Biochemist: The target is a CbrC family protein from Shewanella, possibly just one domain.

Target: MSIRFPANWPIFKYHPDPIASGVIIRFDGHCPCCQQQRGWGYVGPFFCVDEVENLCPWCIADGRAAQQFDLTFIDEFSMEQLGDSAKDAELMQRTPNYFYLAMNDSWPHHCGDYCRVVPTTEITATAAVAAHQQQLQADITRVCQENDLTEDEFNALIAQDDAPFAVQLFQCCHCHQFRLTGGFE

Starting 66-residue minibinder: SKREKLIEYIEEFLKENNDEKKTPKELFLAFMEKISKDEEKKEVAEDFSYYEILSLFKAILRLLRR

Where is the site?

Structural biologist: Mostly on target loops, around Pro45 to Glu51, Asp70 to Ser78 and Met103, facing the binder's fourth helix. All structures and binding changes here come from computation, not measurement.

Biochemist: Does Tyr50Lys/Tyr51Arg/Leu63Arg reduce the binder's affinity?

Structural biologist: No, predicted affinity increases, and this becomes the working design. Binder Arg51 trades tyrosine's contact with target Met103 for hydrogen bonds to the Leu101 and Ala102 backbone, while Lys50 reaches Met103. Arg63 packs on target Val49 and forms a salt bridge with Asp70, both of which leucine only grazed. Any of these could contribute.

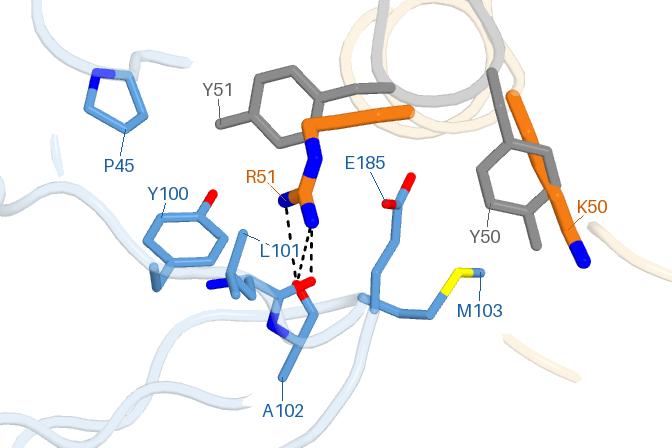
Tyr51Arg and Tyr50Lys near target Leu101, Ala102 and Met103, with old side chains gray, new ones orange and target residues blue. Only one of the repeated predictions is pictured each time, with dashes for its possible hydrogen bonds; only those that persist from model to model count as bonds in the text.

Biochemist: Does Ile7Pro/Arg51Lys/Arg66Gln retain, exceed or fall short of the working design's binding?

Structural biologist: It falls far short in the prediction, with no reliable placement on the target. Proline may disrupt the binder's first helix, and Gln66 lacks the charge for arginine's salt bridge to target Asp70.

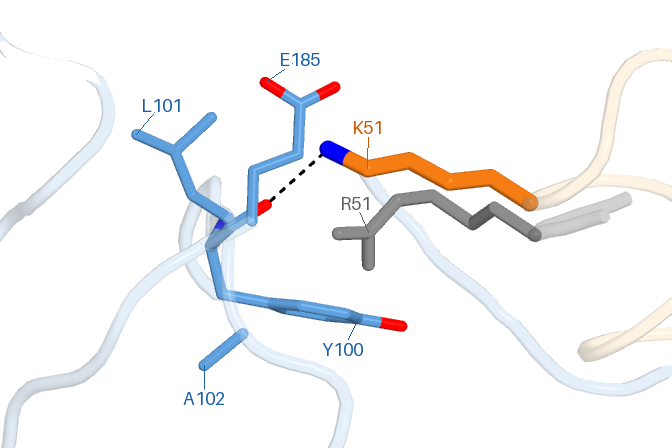
Arg51Lys near target Leu101 and Ala102.

Biochemist: Would Leu54Ile/Leu61Phe make a stronger or weaker binder?

Structural biologist: Neither; predicted binding is comparable, so the working design stays. Binder residue 54 still meets target Met103, and 61 still meets Phe77, suggesting some latitude in hydrophobic shape.

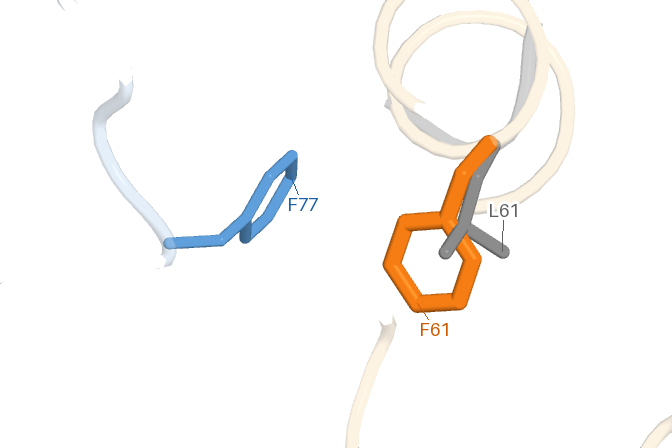
Leu61Phe beside target Phe77.

Biochemist: Does Arg3Trp/Arg51Asn/Arg62Glu lower affinity?

Structural biologist: Yes, predicted affinity drops sharply, and the docking becomes uncertain. All three binder arginines hydrogen-bonded to target backbone. Arg62 also paired with target Asp70, which glutamate would probably repel.

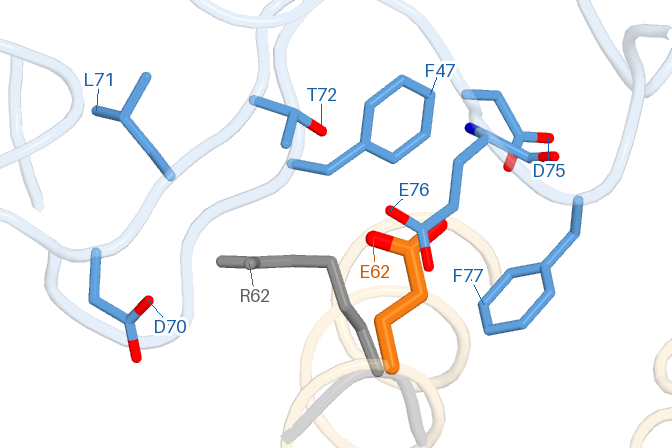
Arg62Glu near target Asp70, Glu76 and Phe77, laid onto the earlier design's pose.

Biochemist: How does Arg3Asn/Leu61Val compare with the working design?

Structural biologist: It falls short in predicted binding. Binder Asn3 hydrogen-bonds to target Glu51, but gives up arginine's bond to the Val49 backbone and its positive charge. Val61 still touches target Phe77, and binder Ser55 loses its bond to the Phe46 backbone. Either shortened side chain could be responsible.

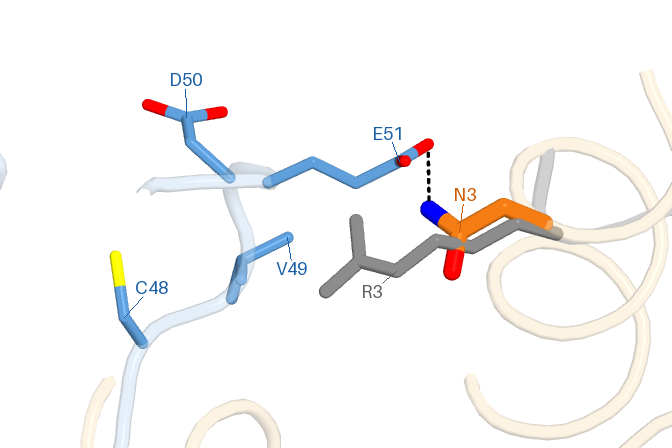
Arg3Asn near target Val49 and Glu51.

Biochemist: Would Ser55Leu/Leu56Ile/Ala59Trp be stronger or weaker?

Structural biologist: Much weaker, as modelled, with no dependable binding geometry. Binder Ala59 lay against target Phe47 and Cys48, where tryptophan may not fit, though the other changes cloud that reading.

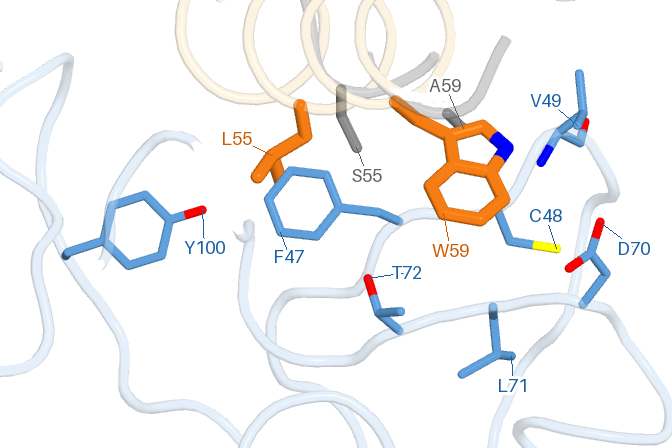
Ala59Trp and Ser55Leu near target Phe47 and Cys48.

Biochemist: Does Ser55Leu/Leu56Val reduce affinity?

Structural biologist: No, predicted affinity rises, giving a new working design. Binder Leu55 exchanges serine's hydrogen bond to target Phe46 for nonpolar packing on Pro45, keeping Phe47. Val56 leaves target Val49 and merely brushes Cys48, while binder Arg3 adds bonds to the Cys48 and Asp50 backbone. Leu55 is thus tolerated, which points to Trp59 or Ile56 in the previous variant.

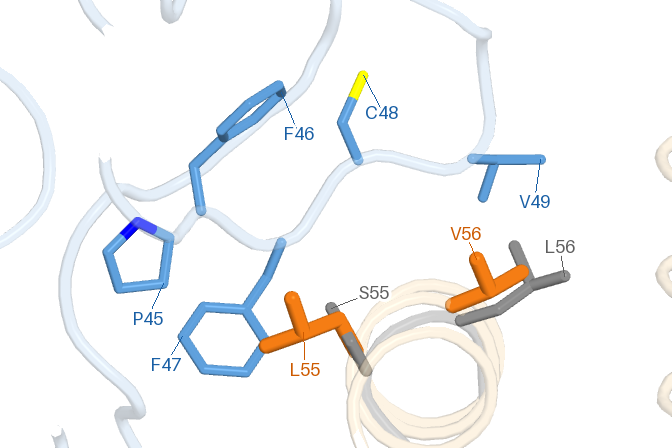
Ser55Leu and Leu56Val near target Pro45, Phe47 and Val49.

Biochemist: Does Lys25Ala/Lys50Leu retain the working design's binding?

Structural biologist: It retains it in the prediction, and isn't carried forward. Binder Ala25 gains contact with target Met103, while position 50 loses its faint one. Neither lysine was much engaged, which may explain the indifference.

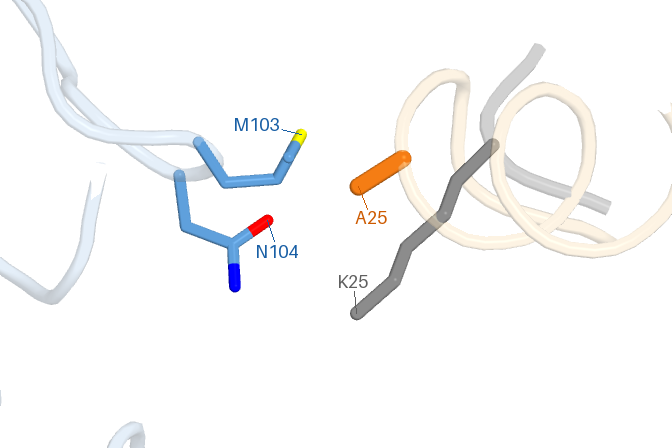
Lys25Ala near target Met103 and Asn104.

Biochemist: Would Arg3Tyr/Lys58Ile/Ala59Tyr strengthen or weaken binding?

Structural biologist: Weaken it greatly, by prediction, leaving no trustworthy pose. The binder gives up Arg3, which bonded to target backbone, and Lys58, which paired with Asp75. A large ring at 59 may again crowd target Phe47 and Cys48.

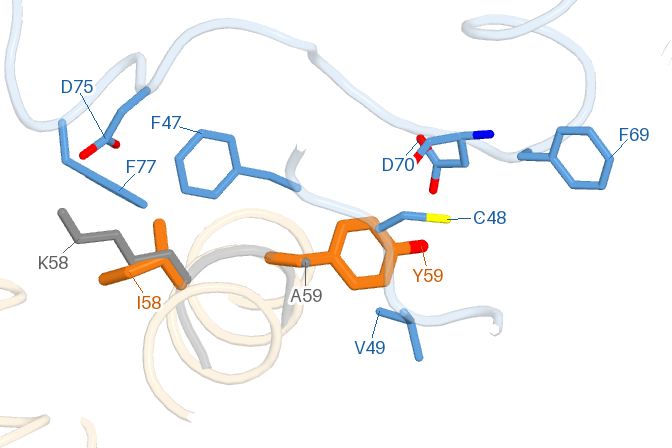
Ala59Tyr and Lys58Ile near target Phe47, Cys48 and Asp75, laid onto the earlier design's pose.

Biochemist: Does Lys25Phe/Ala30Gly/Leu55Ile cost affinity?

Structural biologist: Yes, predicted affinity falls steeply. Binder Phe25 reaches target Met103, but Ile55 loses Pro45, and Arg3 loses its bonds to Cys48 and Asp50. Isoleucine's branching may fit poorly, or Gly30, away from the interface, may loosen the binder's second helix.

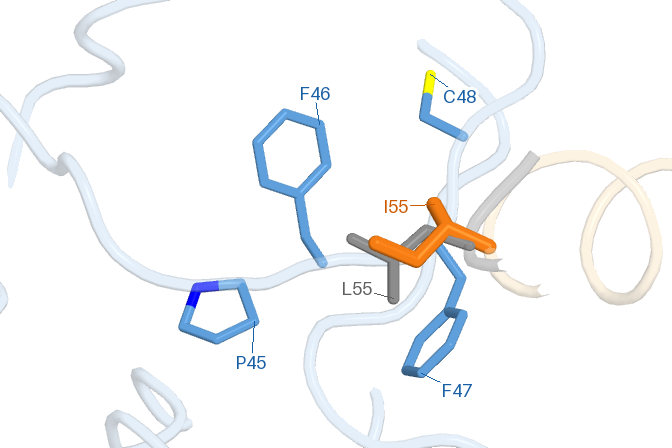
Leu55Ile near target Pro45 and Phe47.

Biochemist: Does Ile7Lys/Arg51Trp/Val56Met exceed, match or trail the working design?

Structural biologist: It trails far behind in predicted binding. Binder Trp51 packs on target Pro45 and Leu101, where arginine by now has little contact. Lys7 puts a charge beside nonpolar target Val49, and Met56 hardly engages. Binder Lys58 and Leu61 lose target Phe77, and Ala59 loses Val49, so the added bulk may shift the helix.

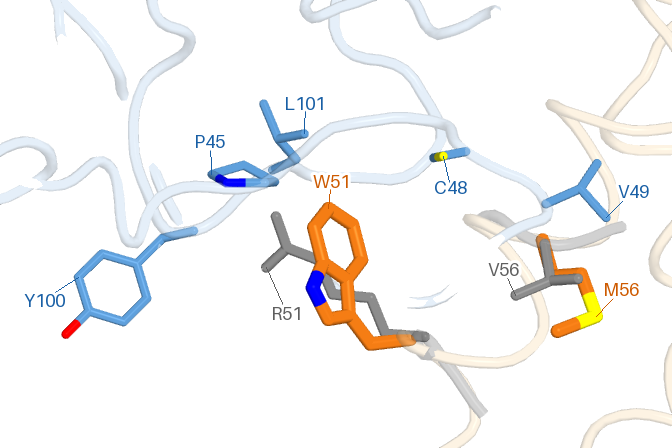
Arg51Trp and Val56Met near target Pro45, Val49 and Leu101.

Biochemist: Would Arg51Ile/Lys58Arg/Arg62Met be stronger or weaker?

Structural biologist: Stronger, as predicted, and it becomes the working design. Binder Ile51 packs on target Leu101 and Glu185. Arg58 keeps the Asp75 salt bridge and adds a hydrogen bond to Ser78, plausibly through its broader charged group. Met62 gives up Asp70 but stays on Phe77, which binder Leu61 leaves. Binder Lys25 and Leu29 also gain contacts with target Asn104 and Met103, respectively. The credit can't be divided.

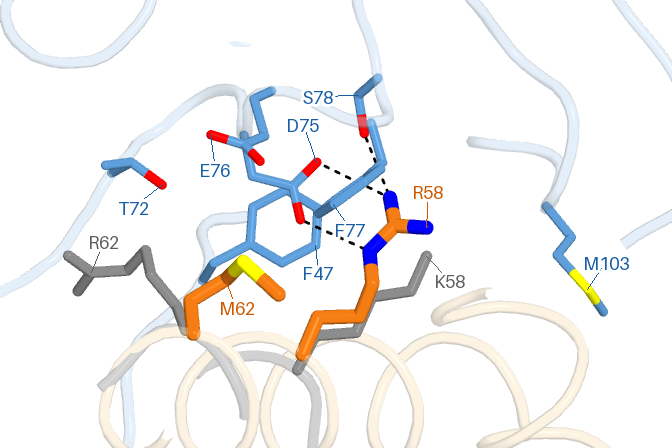
Lys58Arg and Arg62Met near target Asp75, Phe77 and Ser78.

Biochemist: Does Leu55Tyr/Arg58Asn/Ile60Val reduce affinity?

Structural biologist: Yes, predicted affinity decreases greatly. Binder Asn58 hydrogen-bonds to target Asp75 but loses the salt bridge, along with Phe77 and Ser78. Tyr55 loses target Phe46, and Val60 scarcely reaches Val49. Lost charge and looser packing probably both matter.

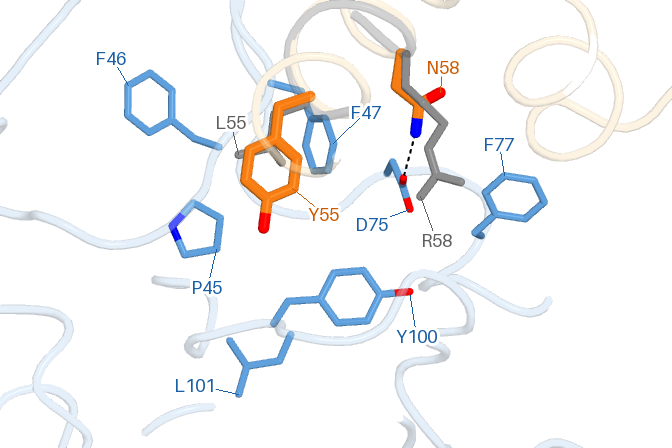
Leu55Tyr and Arg58Asn near target Phe46, Phe47 and Asp75.

Biochemist: Does Arg63Glu/Arg66Phe retain the working design's binding?

Structural biologist: Predicted binding falls far short, and the binder can't be placed with confidence. Both arginines formed salt bridges with target Asp70. Neither replacement can, and glutamate likely adds repulsion.

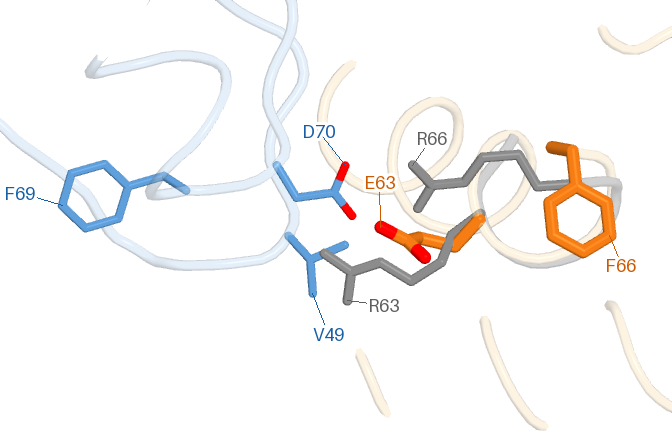
Arg63Glu and Arg66Phe near target Val49 and Asp70, laid onto the earlier design's pose.

Biochemist: Would Phe28Met/Lys50Phe/Arg58Trp be stronger or weaker?

Structural biologist: Much weaker, as computed. Binder Trp58 still packs on target Phe47 and Phe77, but loses the Asp75 salt bridge and Ser78 bond. Phe50 gains target Met103, while Met28 largely withdraws from it and binder Leu29 and Leu54 lose it. The new rings apparently can't make up for these losses.

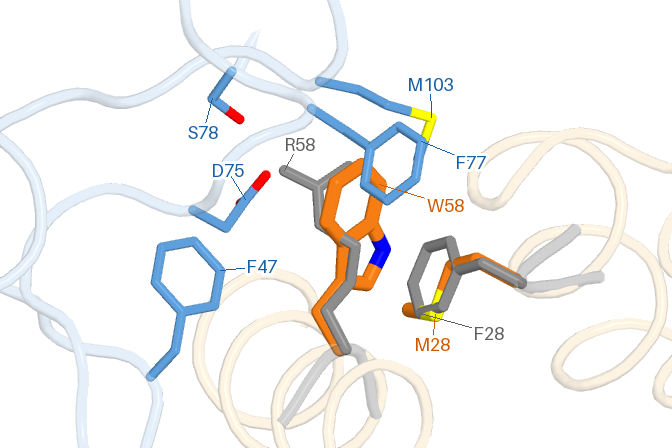
Arg58Trp and Phe28Met near target Asp75, Phe77 and Met103.

Biochemist: Which design is best overall?

Structural biologist: The one combining Tyr50Lys/Tyr51Ile/Ser55Leu/Leu56Val/Lys58Arg/Arg62Met/Leu63Arg. It has a confidently modelled interface and far better predicted binding than the start.

Final design: SKREKLIEYIEEFLKENNDEKKTPKELFLAFMEKISKDEEKKEVAEDFSKIEILLVFRAILMRLRR

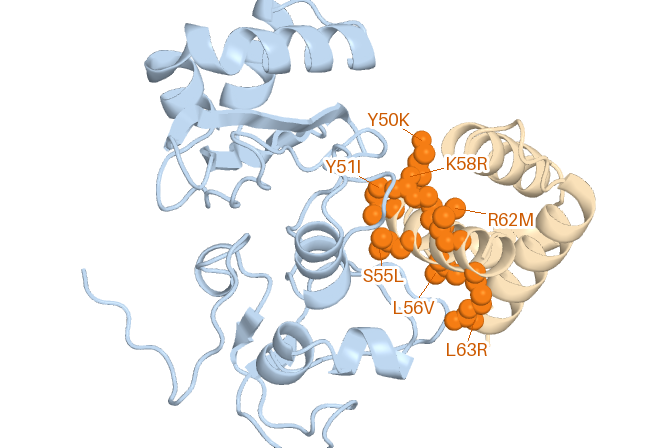
The final complex, with the target pale blue, the binder pale orange and side chains that differ from the start as orange spheres.

Biochemist: What does this target want from a binder?

Structural biologist: The predictions favor nonpolar packing flanked by positive charge. Binder Leu55 covers target Pro45 to Phe47, and little Ala59 fits against Phe47 and Cys48. Binder Ile7 and Ile60 meet Val49, Ile51 meets Leu101, Pro24 and Met62 meet Phe77, and Phe28, Leu29 and Leu54 gather around Met103. Arginine suits binder position 3 for the backbone from Cys48 to Asp50, position 58 for Asp75 and Ser78, and positions 63 and 66 for Asp70.

The predictions disfavor acids facing Asp70, uncharged residues at 3 or 58, large rings at 59, and proline or glycine introduced into helices. Since the changes came in groups, each single-position preference remains an inference.